The target is a transglycosylase SLT domain-containing protein from Candidatus Atribacteria bacterium RBG_16_35_8.

Target sequence: MIFNYLQDNYPLEELPLELWEHLYPAYFEDMIREYALKYEIDPLLALAMIREESRFNAWNESVAGARGLMQIIFSTGEWIAQKLNFEDFNDEMLFSPEVNINLGCWYINYLKERFSNDLILIISGYNAGPGTTSKWLEQYDRSDLDNFVENIPYSETREHIKKVIKSYQMYKRLAQVLSKG

Starting nanobody, the binder, numbered sequentially along its chain: QVQLQESGGGLVQAGGSLRLSCAASGRTFSRLTMGWFRQAPGKEREFVAAVSRSGLIRYYADSVKGRFTISRDNAKNTVFLQMNSLKPEDTAVYYCAGSKLYAVELTPSKYDYWGKGTQVTVSS

Computed backbone of the complex, before any changes:
């Protein structure tokens, strides 16, 4: 199931570089790469998360109060800031790309450690929370990834997982194209 | 090339305050993460405080939390260290440092540019 959403009807290797950069932008690339590497996560995953969470709109705010590039709610941001010894954190700082990427990349690594680097569970934990994701693991057979994702009760979380994985695969393909240059 | 010059050091009584400044030459100051380090006689250089390019992300050594404040003015190419409630154990040469990295770093090896240092002496 999830691999059907990753398929692309258009061969990206044949696209002009300008169109690639429009469809899969890399705004803040140096900052994202440095924070991702600092917290031992794949920078391309962080890029994909930002694309799907905010489309690189640092001013984005959801009805649930999620803010900035990686759509962090204040209670989560406050908890992460405490773990990082980040002094004087406040909720308006979540609109800063520096603050948002720092906290978000740390959180992805936290989820990576908790879920043994399983990409689907990391994304699920990011969107729905790690406690909720753990409850779903008790109810559904994770060894069949298609069955697990399709049985997630939150349609938002199901769709978000599929979109992030697609974006992540496209960023990986773009990186391969650019390295062969 | 960036050159860093500290100022504002001196002798102060315990419980007093000092404000250190670090002026940067060149056009790249706003692209640097900035830090303060210190070295007491016979000790290794230790982290004091650091601040991100925007000034929003700030870290402090446990020994100075609540007493010291790092800040920066990118328009004036200057980073500051406000030191309050000074103690004799704060006596050291204080160094301003700059890093090309976006991420705020706490170790000296991650910093590319260093000032010559300014002496701070806290008497009891």
């Amino acid at each position: 199931m999830i691999f059907n959403y990753l398929q692309d009807n258009y061969p990206l290797e044949e696209l002009p570089l300008e169109l690639w950069e429009h469809l899969y932008p890399a705004y803040f690339e140096d900052m994202i790469r440095e924070y991702a590497l600092k917290y031992e996560i794949d920078p391309l995953l962080a890029l994909a998360m930002i694309r799907e969470e905010s489309r690189f709109n640092a001013w984005n705010e959801s009805v649930a109060g999620a803010r900035g590039l990686m759509q962090i709610i204040f209670s989560t941001g406050e908890w992460i800031a405490q773990k990082l010894n980040f002094e004087d954190f406040n909720d308006e700082m979540l609109f800063s790309p520096e603050v948002n990427i720092n906290l978000g990349c740390w959180y992805i690594n936290y989820l990576k450690e908790r879920f043994s680097n399983d990409l689907i569970l990391i994304i699920s934990g990011y969107n729905a929370g790690p406690g909720t994701t753990s409850k779903w693991l008790e109810q559904y057979d994770r060894s069949d990834l298609d069955n697990f994702v399709e049985n997630i009760p939150y349609s938002e979380t199901r769709e978000h997982i599929k979109k992030v994985i697609k974006s992540y695969q496209m960023y990986k393909r773009l990186a391969q194209v650019l390295s062969k240059g | 090339q960036v050159q860093l010059q500290e100022s504002g050091g001196g002798l102060v009584q315990a419980g007093g305050s000092l404000r250190l400044s670090c002026a940067a030459s060149g056009r790249t100051f706003s692209r640097l993460t900035m830090g303060w380090f210190r070295q007491a006689p016979g000790k290794e250089r230790e982290f004091v405080a650091a601040v991100s390019r925007s000034g929003l992300i700030r870290y402090y050594a446990d020994s100075v939390k609540g007493r010291f404040t790092i800040s920066r003015d990118n328009a004036k190419n200057t980073v500051f260290l406000q030191m309050n409630s000074l103690k004799p154990e704060d006596t050291a040469v204080y160094y301003c440092a700059g890093s090309k990295l976006y991420a705020v770093e706490l170790t000296p090896s991650k910093y590319d540019y260093w000032g010559k240092g300014t002496q701070v002496t806290v008497s009891s």

Every structure and every outcome below is computed; none of them comes from a binding experiment.

## Mutant 1: E105Q

E105 sits in CDR3 of the binder. What happens if its acidic side chain is swapped for the neutral amide of Q, at almost the same size?

Prediction: the mutant is predicted to bind far worse, so E105 stays. In the starting design, E105 only grazes K38, a basic residue on a target helix. With Q105 the model no longer settles on a placement it trusts, so there are no new contacts to read. A likely reason is charge: E can attract the positive K38, while Q carries no charge. The contact is slight, though, so this explanation is tentative.

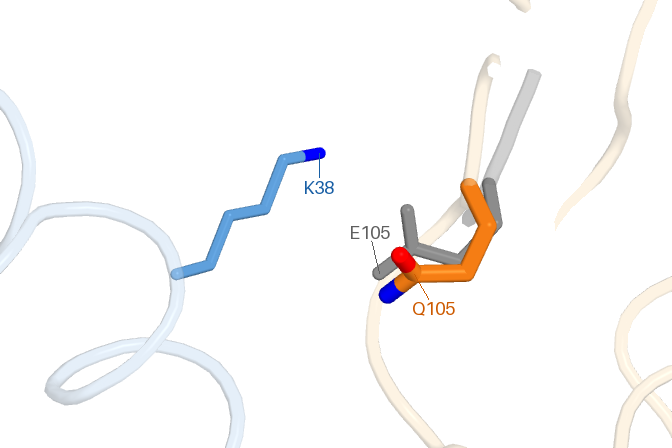
Close-up of E105Q, with the old side chain in gray, the new one in orange and target residue K38 in blue. Dashes in these pictures mark polar contacts in a single prediction; the text counts only contacts that most of the models share.

## Mutant 2: V104I

One position earlier in CDR3 is V104. What does one extra carbon do here, when V becomes I?

Prediction: this mutant is predicted to bind better, and I104 is carried forward. The listed contact is the same before and after: the backbone of residue 104 hydrogen-bonds to the target's K38. That bond does not depend on the side chain, and no target residue lies close to the side chain itself. The contacts therefore don't explain the gain.

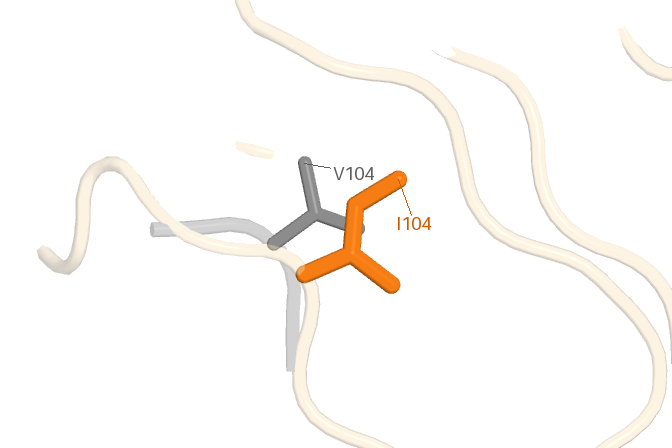
Close-up of V104I in the binder's CDR3, where no target residue is near enough to be drawn.

## Mutant 3: S54D

S54 lies in CDR2, across from a helix of the target that carries the acidic E98. What if this small polar residue becomes the negatively charged D?

Prediction: the mutant is predicted to bind about as well as the best design so far, so S54 is kept. S54 hydrogen-bonds to E98 through both its backbone and its side chain. D54 gives up both bonds and bonds to the target's S96 instead, while its charge sits near the like charge of E98. Elsewhere, the binder's S52 loses its hydrogen bond to E98 and Y102 gains packing against that residue. The new contacts may roughly offset the lost ones and the repulsion between two acids.

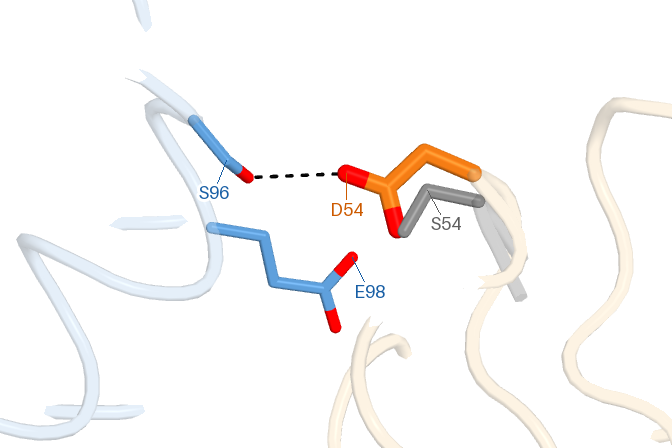
Close-up of S54D beside target residues S96 and E98.

## Mutant 4: Y59L

Y59 is at the end of CDR2. Does it matter if its large aromatic ring is replaced by the smaller, greasy side chain of L?

Prediction: the mutant is predicted to bind better, and L59 joins I104 in the best design so far. Neither side chain does much at the interface, since Y59 and L59 both make only light contact with the target's L84 and N85. The other shifts point in opposite directions: the binder's K65 now packs against E87, but the backbone hydrogen bond from I104 to K38 disappears. An aromatic ring evidently isn't required here, but the contacts don't say why L is preferred.

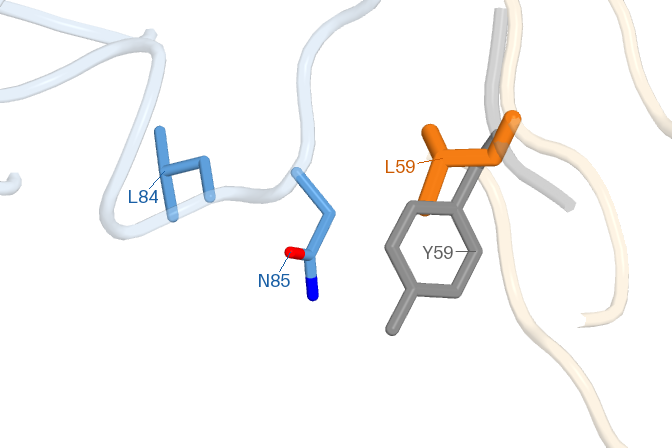
Close-up of Y59L near target residues L84 and N85.

## Mutant 5: L59Y with Y102S

Two substitutions come together. L59 in CDR2 returns to the original Y, and Y102 in CDR3 shrinks to S. How does the pair fare?

Prediction: this mutant is predicted to bind far worse, and neither substitution is kept. Y102 packs against the target's D30, M31, E34 and Y35, and its backbone hydrogen-bonds to E34. With both changes in place, the model finds no placement it trusts. Y59 was already present alongside I104 in an earlier best design that did have a usable pose, so Y102S is the likelier cause. S is far too small to replace the broad contact of an aromatic ring.

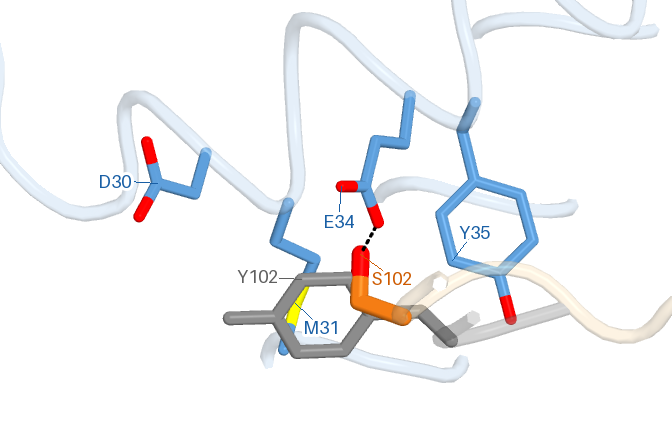
Close-up of Y102S against target residues D30, M31, E34 and Y35.

## Mutant 6: R58S with A103Y

Again two substitutions arrive at once. In CDR2, the basic R58 becomes the small, neutral S; in CDR3, the tiny A103 becomes the bulky Y. Can the interface absorb both?

Prediction: the mutant is predicted to bind far worse, and both original residues stay. R58 forms a salt bridge with the target's D88 and a backbone-to-backbone hydrogen bond with E87. A103 bonds to E34 through its backbone and packs on Y35 and K38. The double mutant has no reliable pose. Losing the positive charge opposite D88 could hurt, and so could crowding at 103, but this pair cannot separate the two.

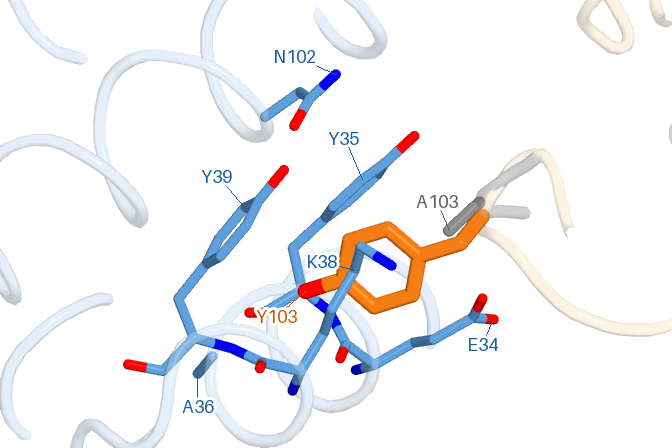
Close-up of A103Y, laid onto the earlier design's pose, among target residues E34, Y35, A36, K38, Y39 and N102.

## Mutant 7: A103V

Now position 103 changes alone, and more modestly. What if A103 grows only to V?

Prediction: it is predicted to bind about as well as the best design so far, so A103 stays for now. V103 keeps the backbone hydrogen bond to the target's E34 and the packing on Y35 and K38, and it also packs on E34. Meanwhile, the binder's K65 stops packing on E87, and E105 loses a salt bridge with K38. The added greasy surface may be balanced by those losses.

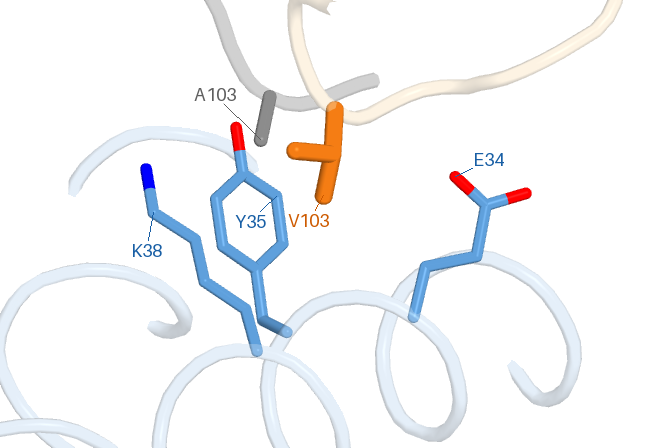
Close-up of A103V facing target residues E34, Y35 and K38.

## Mutant 8: S54T

Back in CDR2, S54 becomes T, which keeps the hydroxyl and adds a methyl group. Is that a harmless change?

Prediction: the mutant is predicted to bind worse, and S54 remains. T54 still hydrogen-bonds to the target's E98 through its side chain and now packs on it too, but its own backbone bond to E98 is gone. So are the neighboring R53's backbone bond to E98 and the packing of K65 on E87. The extra bulk may disturb how this stretch of CDR2 sits against E98.

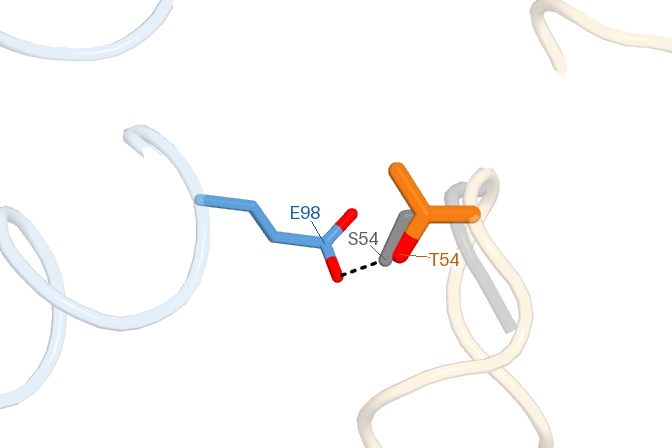
Close-up of S54T next to target residue E98.

## Mutant 9: R58Y

This time R58 in CDR2 changes on its own, from a basic side chain to an aromatic one. Can a large ring stand in for the charge?

Prediction: no; the mutant is predicted to bind far worse, so R58 is retained. R58 pairs with the acidic D88 of the target and shares a backbone-to-backbone hydrogen bond with E87. Y58 leaves the model without a trustworthy pose. Y is large but has no positive charge to offer D88, which is the likeliest reason. It also shows that changing R58 can be enough by itself to undo the predicted binding.

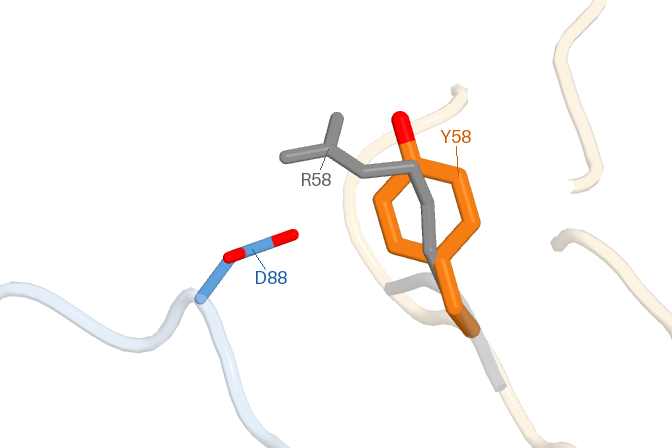
Close-up of R58Y near target residue D88.

## Mutant 10: S52H

S52 is another small residue in CDR2. What if it is replaced by H, which is also polar but much larger?

Prediction: this mutant is predicted to bind far worse, and S52 stays. S52 hydrogen-bonds to the target's E98. H52 could in principle bond too, yet the model reaches no dependable pose. Size is the plausible problem, with a ring being forced into a place that held a very small side chain.

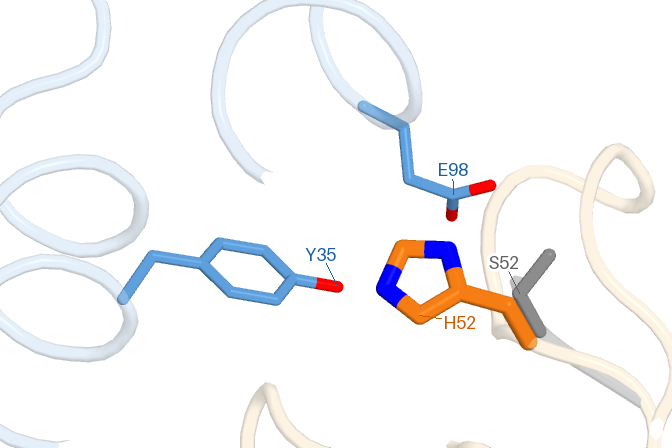
Close-up of S52H, laid onto the earlier design's pose, with target residues Y35 and E98.

## Mutant 11: L59R with A103V

Two substitutions are combined. L59 in CDR2 becomes the long, basic R, and A103 in CDR3 becomes V once more. What does the pair do?

Prediction: the mutant is predicted to bind better, and both R59 and V103 are carried forward. V103 again adds packing on the target's E34 while keeping its backbone bond there and its packing on Y35 and K38. R59 lies near K38, a like charge, which should not help. K65 also loses its salt bridge and packing with E87, and E105 loses its salt bridge with K38. A103V alone made little difference, so the gain may come from R59 or from the combination; the contacts don't settle it.

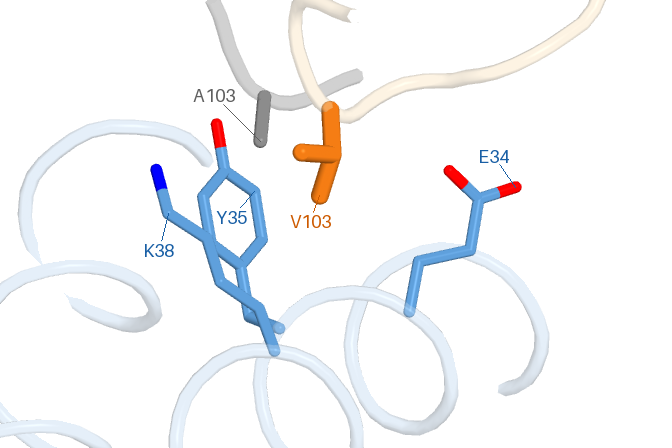
Close-up of A103V facing target residues E34, Y35 and K38.

## Mutant 12: R53N

R53 is in CDR2, between S52 and S54. What follows if this long basic residue becomes the shorter, neutral N?

Prediction: the mutant is predicted to bind far worse, and R53 is kept. The one listed contact is a hydrogen bond from R53's backbone to the target's E98, which N could also make in principle. Even so, N53 yields no reliable pose. Losing a positive charge near an acidic residue may contribute, but no side-chain contact is listed to confirm it.

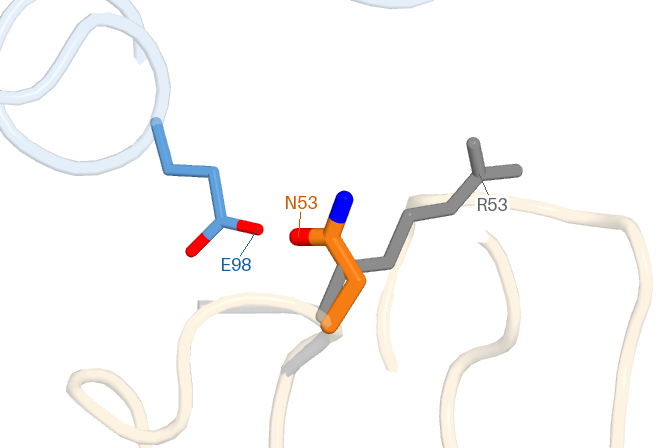
Close-up of R53N, laid onto the earlier design's pose, beside target residue E98.

## Mutant 13: L106D

L106 is in CDR3, and here a greasy side chain becomes an acidic one. Does so drastic a change register?

Prediction: hardly; the mutant is predicted to bind about as well as the best design so far, so L106 stays. Neither L106 nor D106 holds a lasting contact with the target. The only listed shift is elsewhere, where the binder's R59 is no longer close to K38. A residue that doesn't touch the target can probably change its chemistry at little cost.

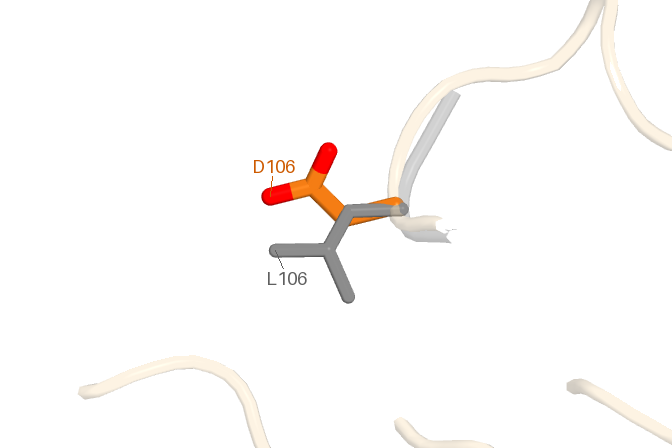
Close-up of L106D in the binder's CDR3, with no target residue near enough to be drawn.

## Mutant 14: I57V

I57 is in CDR2. The substitution to V removes a single carbon and stays greasy. How much can that matter?

Prediction: a great deal; the mutant is predicted to bind far worse, and I57 stays. I57 packs against four target residues: F86, E98, V99 and N102. V57 keeps only F86, and the backbone bond from the binder's R53 to E98 is lost as well. The shorter side chain probably fills this contact surface less completely.

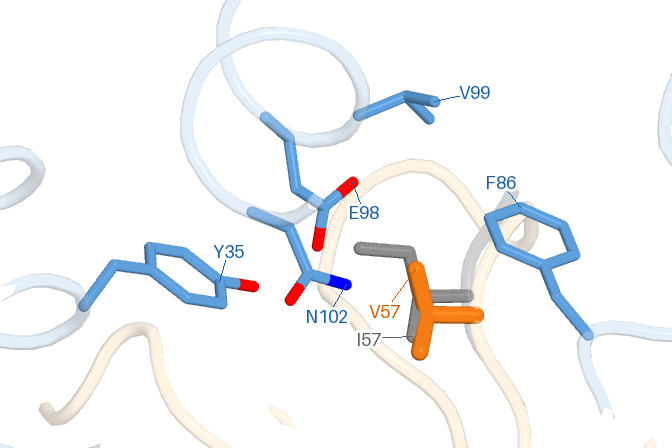
Close-up of I57V among target residues Y35, F86, E98, V99 and N102.

## Mutant 15: V103L

V103, now part of the best design so far, is lengthened to L. Does more greasy bulk help at this CDR3 position?

Prediction: the mutant is predicted to bind worse, and V103 stays. L103 keeps every listed contact of V103: the backbone bond to the target's E34 and the packing on E34, Y35 and K38. What disappears is the backbone bond from S54 to E98, over in CDR2. The larger side chain may fit less comfortably, though its own contacts don't show it.

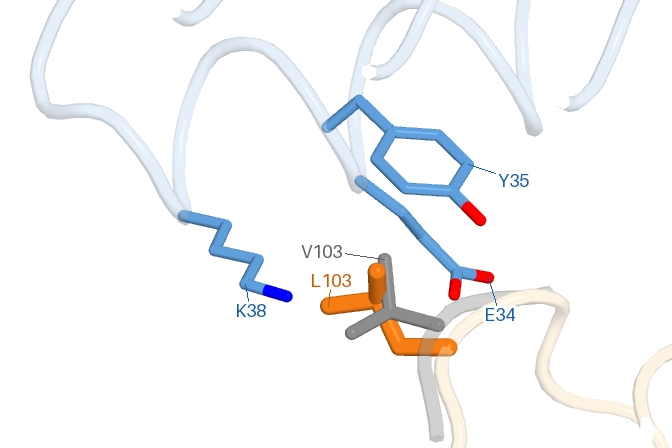
Close-up of V103L facing target residues E34, Y35 and K38.

## Mutant 16: S54T with R59N

Two CDR2 substitutions come together: S54 becomes T again, and R59 becomes the neutral N. Where does that leave the binder?

Prediction: it is predicted to bind about as well as the best design so far, and neither substitution is adopted. T54 keeps a side-chain bond to the target's E98 and packs on it, but loses its backbone bond. R53's backbone bond to E98 and L56's packing on M93 vanish too. N59 has no lasting contact, though it removes the like charge near K38. That relief may offset the cost of T54, but R59N was never tried alone.

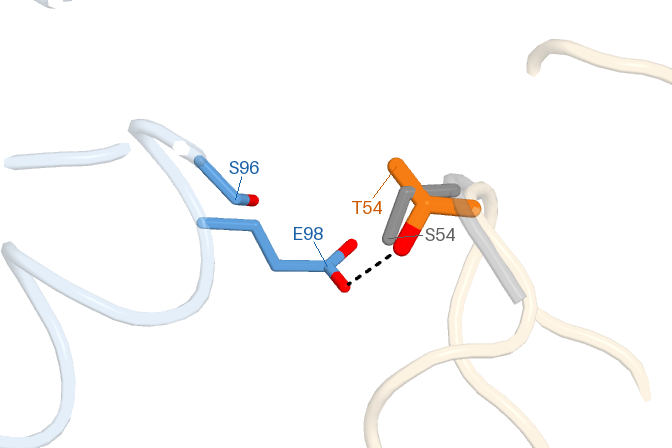
Close-up of S54T near target residues S96 and E98.

## The resulting design

The best design overall is mutant 11, which carries V104I, Y59R and A103V relative to the start. It is predicted to bind far better than the starting nanobody, and the model is moderately confident in its interface.

Final sequence: QVQLQESGGGLVQAGGSLRLSCAASGRTFSRLTMGWFRQAPGKEREFVAAVSRSGLIRRYADSVKGRFTISRDNAKNTVFLQMNSLKPEDTAVYYCAGSKLYVIELTPSKYDYWGKGTQVTVSS

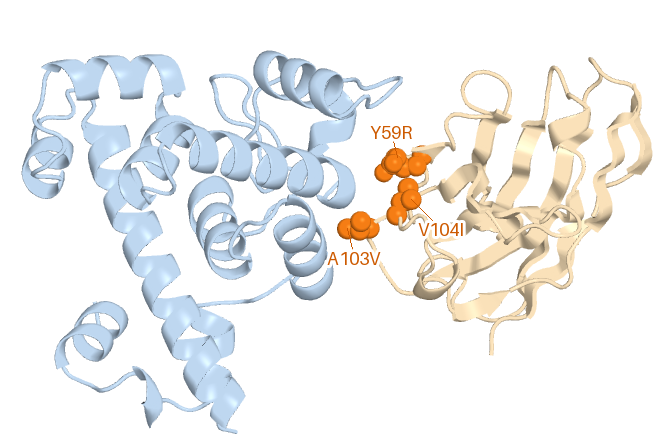
The whole final complex, with the target in pale blue, the binder in pale orange and the side chains that differ from the start as orange spheres.

## What this target wants from a binder

The predictions favor a CDR2 that meets the target's E98 with small polar residues. S52 should stay small, as H is strongly disfavored. At 54, S is the safest choice: D is about equal, and T is worse alone but neutral alongside R59N. R53 is best kept, although its listed contact is through the backbone.

Next to them, I57 should keep its full greasy length against F86, E98, V99 and N102. R58 should keep its positive charge for D88; Y fails there alone, and S fails alongside A103Y.

In CDR3, the predictions favor an aromatic Y102 against D30, M31 and E34, and a compact greasy residue at 103. A and V both serve there, L is worse, and Y was tried only with R58S. I is preferred over V at 104, and E over Q at 105, even though E105's salt bridge with K38 is absent from the best design.

Position 59 is more forgiving: L improves on Y, and R is favored in combination with V103. Position 106 tolerates even a change from greasy to acidic. The things to avoid are bulk at 52, lost charge at 58, and trimmed side chains at 57 and 102.